The starting design was a 66-residue helical minibinder modelled against alkaline shock protein 23 from Bacillales. All structures and binding effects described here were computed, and none were measured.

Target sequence: MAEETNQGSIRIADDVVAVIAGLAAGKTHGIASMSGGMAEGFAKRVSGKNITKGVQVEVGNLEAAIDLRVIVDYGQPIHKVCRELQQNVKEAVETMTGLHVVEVNVKVDGVHIKETAVQAGNGELR

Starting binder: SELVEEFKELLRRFKEKVRREGRDDPDMIELMRAAESLLRYIDSGGPVPEQLIELFKEFMREFLND

A model of the two together, with the target as the first chain:
């Protein structure tokens, strides 16, 4: 961090923050995988991202906003998993970058079912 | 510093591995791009959290040692 104020002349790149967020999210207990929506299709064309799958970030000079799309393990208490996910990602990004994470938004796109994905009829709308 | 120099050397080796064998591996490409962005941030005089540098070194080492 610069001794003066960091008045927008130097800032950490979105893709660095996204890698941090994606790894913290992937390590969270109860997360089966990350899920992509429209952002996944775009990210795949631009960078082929698997590390940041399901992760979108917006980084300002001092703040970051993070959006996550996830698949939760079957049988997990979804509200608890999502709160832990939010906490883990916020902590990792703030610790590693010094940015203030103003929000971590989580969308659960589905549930991983042990028996097989027989009901994964391409329907994230459920 | 020694940490930044180690990062640069590891990044150079990682980029070489990506060029030889990782062009179809989205994880390696994404990590390479993010590591290059981190290096540009360091080179521009941005504050350098040692934990962040160590994290990226760890990730690149996993691909280099596998």
């Amino acid at each position: 961090m610069a001794e003066e104020t960091n008045q927008g002349s130097i800032r950490i790149a979105d893709d660095v923050v996204a890698v941090i967020a994606g790894l913290a999210a992937g390590k969270t207990h109860g997360i089966a995988s990350m899920s992509g929506g429209m952002a996944e299709g775009f990210a795949k064309r631009v960078s082929g991202k698997n590390i940041t799958k399901g992760v979108q970030v917006e980084v300002g000079n001092l703040e970051a906003a993070i959006d996550l799309r996830v698949i939760v393990d079957y049988g997990q208490p979804i509200h608890k998993v999502c709160r832990e996910l939010q906490q883990n990602v916020k902590e990792a990004v703030e610790t590693m970058t010094g940015l203030h994470v103003v929000e971590v938004n989580v969308k659960v796109d589905g549930v991983h079912i042990k028996e097989t994905a027989v009901q994964a009829g391409n329907g994230e709308l459920r | 510093s020694e940490l930044v120099e180690e990062f640069k050397e590891l990044l150079r080796r990682f980029k070489e591995k990506v060029r030889r064998e990782g062009r179809d591996d989205p994880d390696m490409i994404e990590l390479m791009r993010a590591a290059e962005s981190l290096l540009r941030y360091i080179d521009s005089g941005g504050p350098v959290p040692e934990q962040l540098i160590e994290l990226f070194k760890e990730f690149m080492r996993e691909f280099l040692n596998d």

The binder met the target mainly through its second and third helices. On helix 2, D27 and E30 lay along the target's N50–T52 loop, A34 and S37 met target D15, and Y41 covered target I10–I12. On helix 3, L52, F56 and F59 rested on a hydrophobic helical face formed by target V16, V19, I20 and L23. Binder P49 and Q51 sat against target M96. Each variant was made from the best design so far, the baseline, and compared with it.

## Variant 1: A34E, S44T, G46A, F59R

Binder A34 had rested on target D15 and F59 on target V19 and L23, while S44 and G46 grazed target I10. The four mutations together were predicted to impair binding and were dropped. No reliable pose emerged. An acid beside an aspartate and a charge on a hydrophobic patch were both plausible causes.

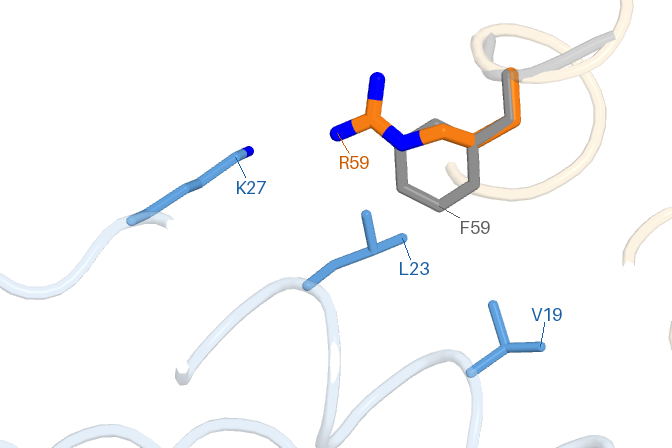
F59R overlaid on the baseline pose near target V19, L23 and K27, with the old side chain gray, the new one orange and target residues blue. Only one of the repeated predictions is pictured each time, with dashes for its possible hydrogen bonds; the discussion ignores those that don't recur across predictions.

## Variant 2: S44A, P49Y

Binder S44 had only brushed target I10, and P49, in the loop before helix 3, touched target M96. Predicted affinity was higher, and the pair entered the baseline. A44 still brushed I10, but Y49 covered both T95 and M96. The pose shifted, bringing binder L38 onto target V16 and binder L55 onto target L23. The broad tyrosine ring may have helped, though neither mutation was tested alone.

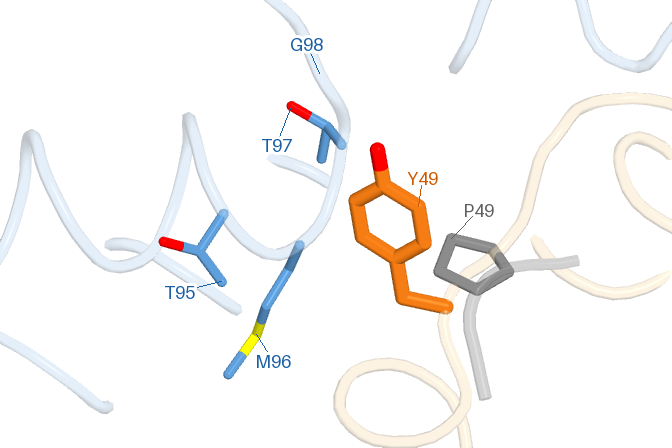
P49Y with target T95, M96, T97 and G98.

## Variant 3: F56L

Binder F56, on helix 3, had lain across target V16 and V19. Leucine was predicted to impair binding severely and was rejected. The model could no longer place the binder with confidence, suggesting that this central site needed the bulk or flat shape of the ring as well as its hydrophobicity.

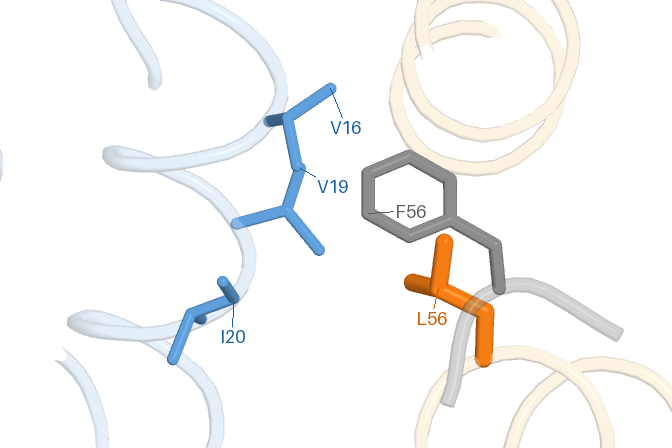
F56L with target V16, V19 and I20.

## Variant 4: D27I

In the shifted pose, binder D27 made only glancing contact with target K49, N50 and I51. Isoleucine was predicted to improve binding and was kept. It nestled against target K49 and I51. A lysine has a long hydrocarbon stem, so this patch probably suited a nonpolar partner better than an aspartate, which is costly to strip of water.

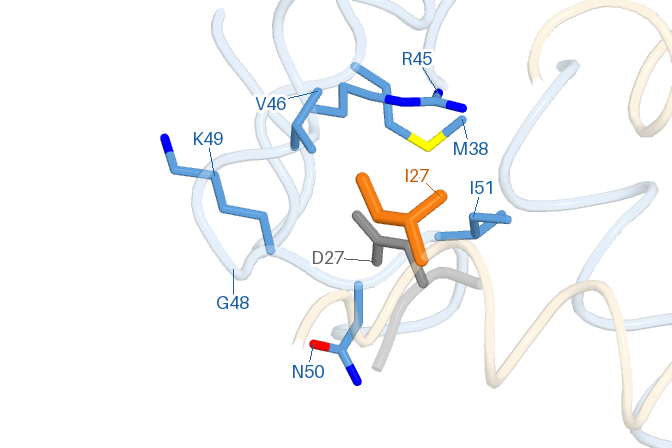
D27I with nearby target residues, including K49, N50 and I51.

## Variant 5: E30R, L55M

Binder E30 had lain against target N50 and I51, hydrogen bonding to the backbone of I51 and T52 and to the T52 side chain. Binder L55 touched target L23. Predicted affinity fell sharply, and the baseline stood. No dependable pose remained. Arginine cannot accept hydrogen bonds as a carboxylate does, which made E30R the likelier culprit, although L55M could have contributed.

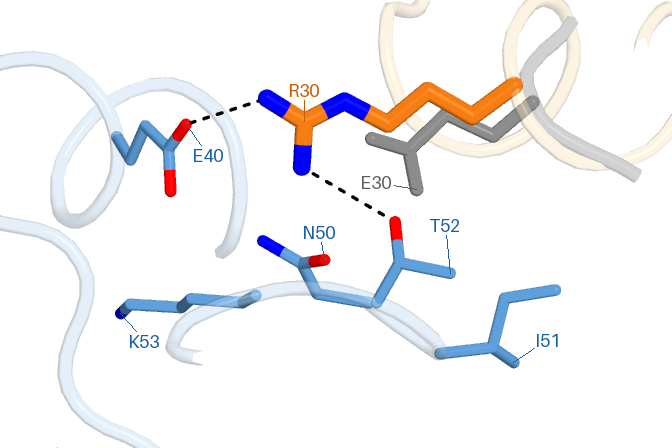
E30R with target E40 and N50 through K53.

## Variant 6: L38V

Binder L38, on helix 2, had by now only a light contact with target V16. Valine gave a much lower predicted affinity and was discarded. The binder's placement became uncertain. So small a contact hardly explained this, but the shorter, β-branched valine may have disturbed the helix or the binder's core.

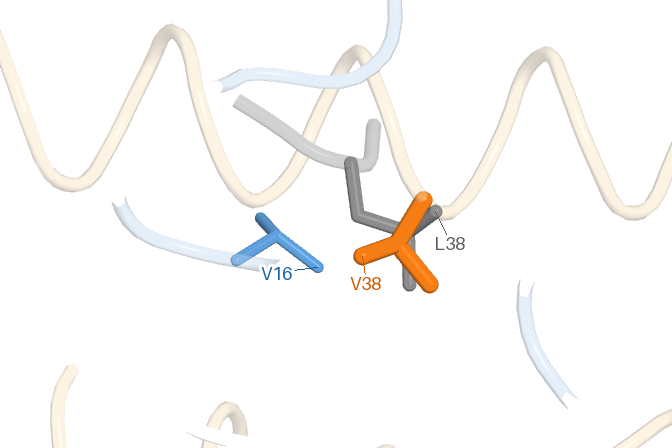
L38V with target V16.

## Variant 7: E30Y, A34K

Binder E30 had held the target's N50–T52 loop, and A34 sat against target D15. The pair was predicted to impair binding greatly and was not retained. There was no trustworthy pose to inspect. Tyrosine probably could not reproduce the glutamate's hydrogen bonds, and lysine, though opposite in charge to D15, may have been too large for the alanine's space.

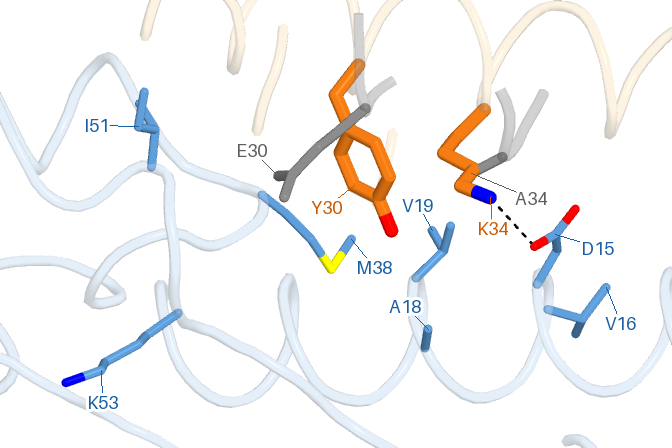
E30Y and A34K with nearby target residues, including D15, I51 and K53.

## Variant 8: D25E, Q51L

Binder D25, in a loop, had no lasting target contact, while Q51 on helix 3 leaned on target M96. Predicted affinity was far lower, so neither mutation was kept. E25 stayed off the target, L51 still met M96, and binder L55 joined it there. However, binder I27 lost target K49 and binder A44 lost target I10. These distant losses hinted at a change in seating that could not be assigned to either mutation.

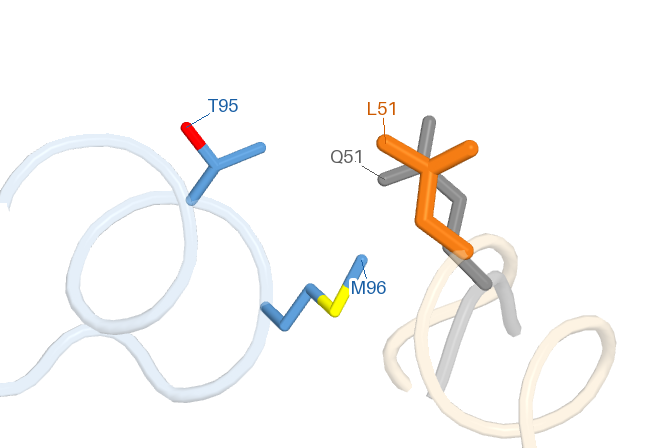
Q51L with target T95 and M96.

## Variant 9: F59L

Binder F59, on helix 3, had touched target V19, L23 and I51. The mutation was predicted to improve binding and joined the baseline. L59 touched only L23, so added contact did not explain the gain. The smaller side chain may have fitted more comfortably. The same substitution had thus gone opposite ways at binder positions 56 and 59, one helical turn apart.

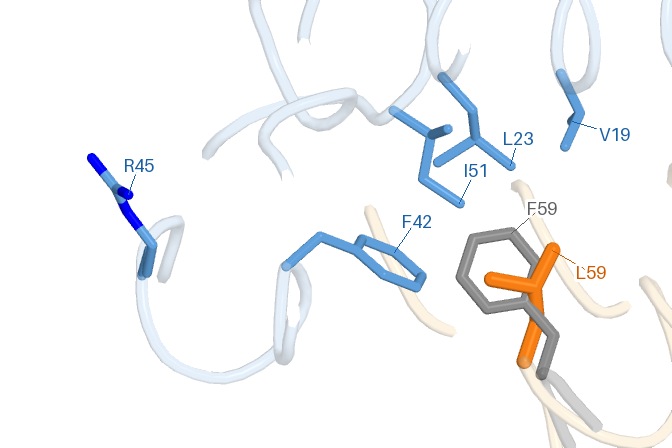
F59L with nearby target residues, including V19, L23 and I51.

## Variant 10: E30T, P47R

Binder E30 had packed along target N50–T52 and hydrogen bonded to I51 and T52, whereas P47, in a loop, had no persistent contact. Predicted affinity was lower, and the baseline was retained. T30 touched only I51, without the hydrogen bonds, and R47 stayed off the target. Binder Y49 also lost target G98, and binder L52 lost target V16. Threonine was probably too short to replace the glutamate, though removing the proline may also have mattered.

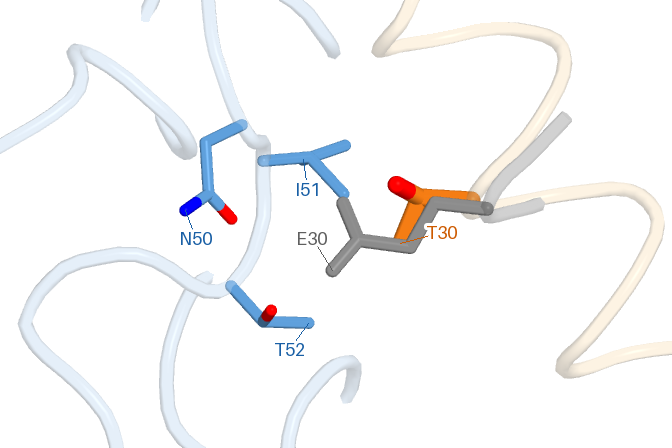
E30T with target N50, I51 and T52.

## Variant 11: E30V, R33K, L52F, F63L

Binder E30 had gripped the target's N50–T52 loop, and L52 lay among target V16, I20 and M96. Binder R33 skimmed target D15, and F63 had no regular contact. The set was predicted to impair binding heavily and was abandoned. No convincing pose was found. Valine could not supply the glutamate's hydrogen bonds and phenylalanine may have crowded position 52, but the effects could not be separated.

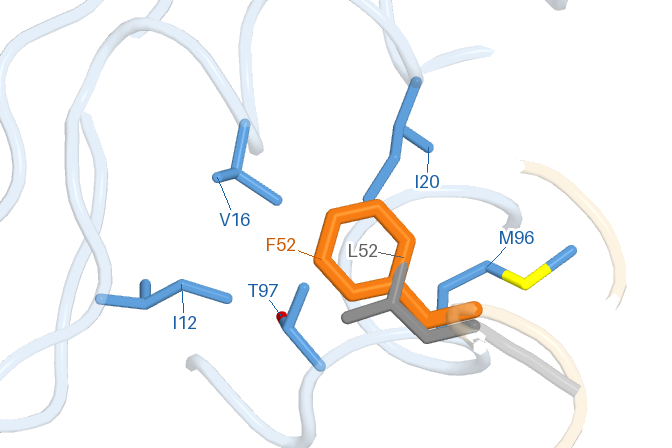
L52F overlaid on the baseline pose near target I12, V16, I20, M96 and T97.

## Variant 12: P26E

Binder P26, at the start of helix 2, had lightly touched target K49 and N50. Predicted affinity was essentially unchanged, and the mutation was not adopted. E26 made no steady contact, suggesting that the proline's contacts had contributed little.

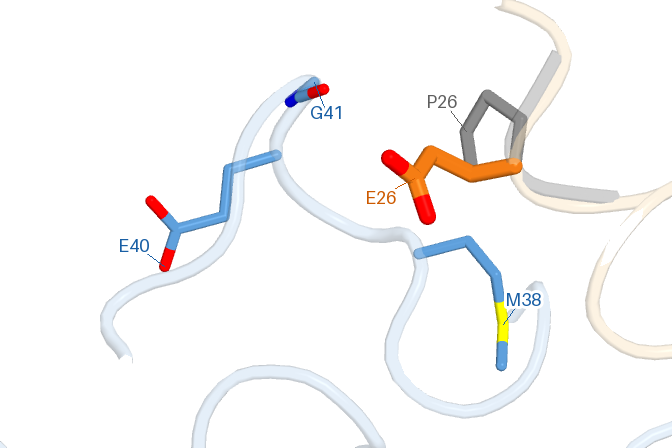
P26E near target M38, E40 and G41, with the old binder overlaid on the new pose.

## Variant 13: Y49R

Binder Y49 had spread over target T95, M96, T97 and G98. Arginine was predicted to leave binding about the same, and tyrosine stayed. R49 hydrogen bonded to the backbone of target T95, while binder L31 gained contact with target I51. These new interactions may have offset the lost ring packing.

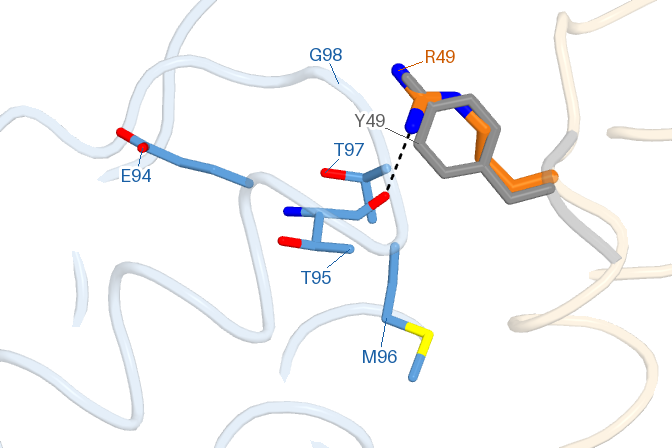
Y49R with target E94 through G98.

## Variant 14: P26E, M28A, L31V, Q51K

Binder P26 had grazed target K49 and N50, L31 grazed target I51, and M28 had no stable contact. Binder Q51 touched target M96 and hydrogen bonded to the T95 backbone. Together the mutations raised predicted affinity, and all were carried forward.

E26 now hydrogen bonded to the backbone of target K49, and K51 lay along target T95 and M96. A28 stayed off the target, V31 still grazed I51, and binder L38 lost target V16. Since P26E had been neutral alone, the gain presumably depended on one or more of the other mutations.

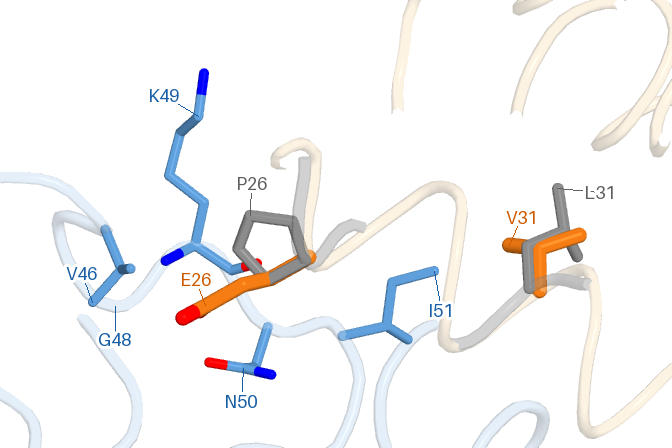
P26E and L31V near target V46 and G48 through I51, with the old binder overlaid on the new pose.

## Variant 15: Y49D

Binder Y49 had continued to cover target T95–G98. Aspartate was predicted to impair binding and was set aside. D49 reached only M96, which binder L55 now also touched. Aspartate could neither cover the surface like tyrosine nor donate a hydrogen bond like arginine, and its charge may have been unwelcome near target E94.

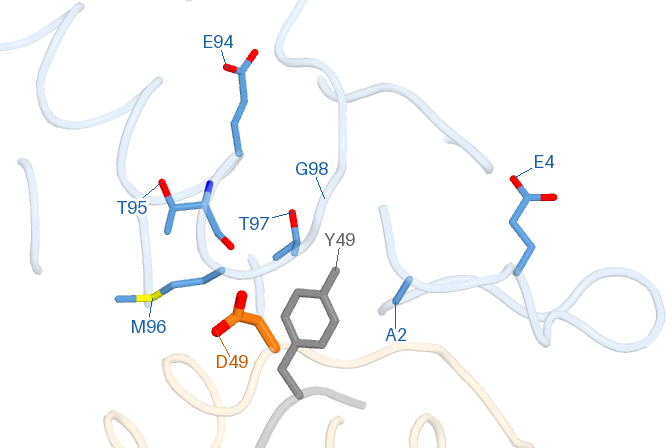
Y49D with nearby target residues, including E94 through G98.

## Variant 16: R23P

Binder R23, in the loop before helix 2, had no sustained target contact. With proline, predicted affinity dropped steeply, and arginine was retained. The pose became unreliable. No lost contact accounted for this, but proline restricts the backbone and may have distorted the loop that positioned helix 2.

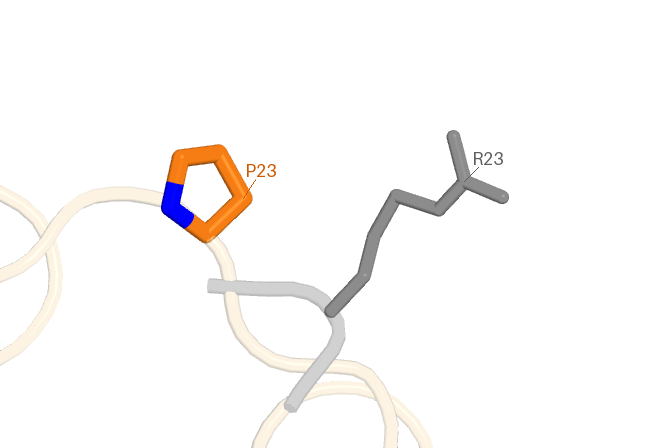
R23P overlaid on the baseline pose, with no target residue close enough to draw.

## Variant 17: R33M, S37P, Y49L, L55M

Binder R33 had brushed target D15, and S37 hydrogen bonded to it. Binder Y49 covered target T95–G98, and L55 met target L23. The combination was predicted to impair binding markedly and was rejected.

M33 still brushed D15, but P37 lost the hydrogen bond and touched target A13. L49 reached only T97, while M55 spread over target I20, L23 and M96. A proline within helix 2 and reduced coverage at position 49 were both likely liabilities.

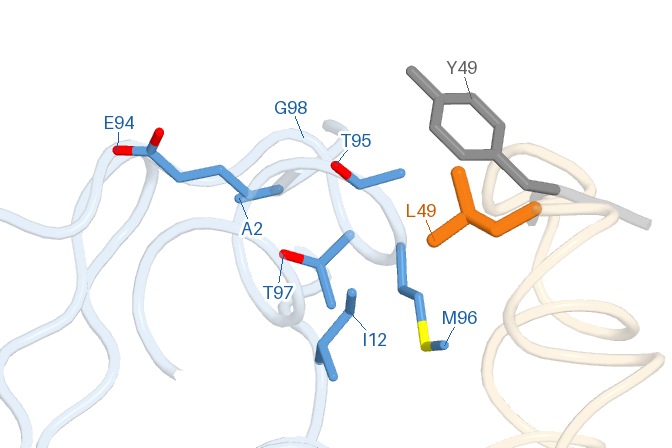
Y49L with nearby target residues, including I12 and E94 through G98.

## Variant 18: K15E

Binder K15, on helix 1, had made no consistent target contact. Reversing its charge had no appreciable effect on predicted affinity, and the baseline was kept. E15 also stayed clear of the target, which probably explained the indifference.

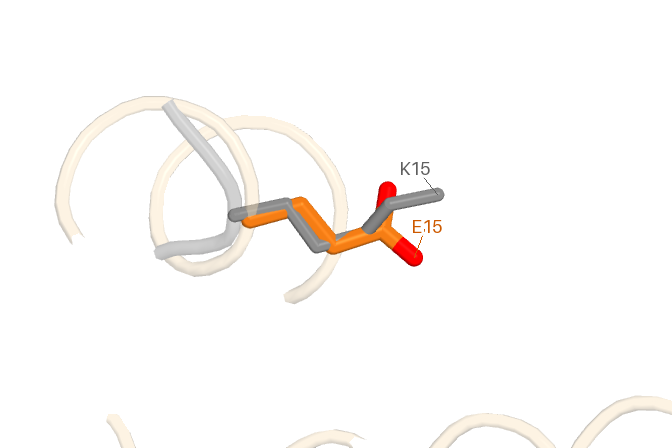
K15E, with no target residue close enough to draw.

## The final design

Variant 14 was the best design, with a confidently modelled interface and much higher predicted affinity than the start. It carried P26E, D27I, M28A, L31V, S44A, P49Y, Q51K and F59L.

Final binder: SELVEEFKELLRRFKEKVRREGRDDEIAIEVMRAAESLLRYIDAGGPVYEKLIELFKELMREFLND

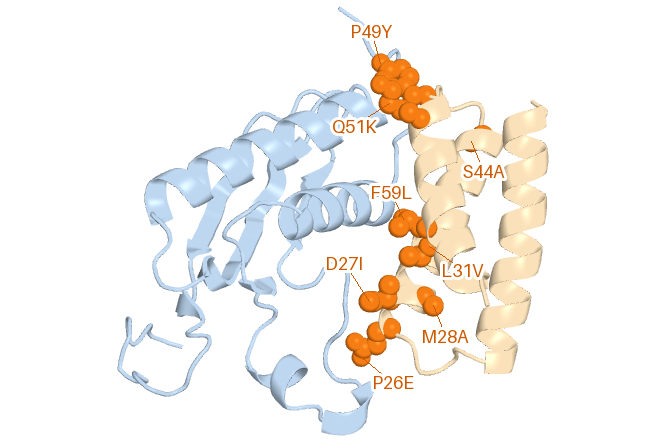
The final complex, with the target pale blue, the binder pale orange and side chains that differ from the start as orange spheres.

The predictions favored a carefully sized hydrophobic surface against target V16, V19, I20 and L23, with phenylalanine at binder position 56 and leucines at 52, 55 and 59. At the target's K49–T52 loop, they favored nonpolar I27 beside the hydrogen-bonding E30. Every variant that replaced E30 lowered predicted affinity, although each carried other mutations.

Near target T95–G98, binder position 49 did best with a large side chain that could pack or donate a hydrogen bond, tyrosine or arginine, with K51 alongside. Small binder residues A34 and S37 faced target D15, and binder Y41, never varied, covered target I10–I12.

The predictions argued against shrinking binder F56 or L38, and against aspartate at 49 or proline at 23. Less certainly, because they came with other mutations, they disfavored large charged residues at 34, arginine at 59 and proline in the middle of helix 2.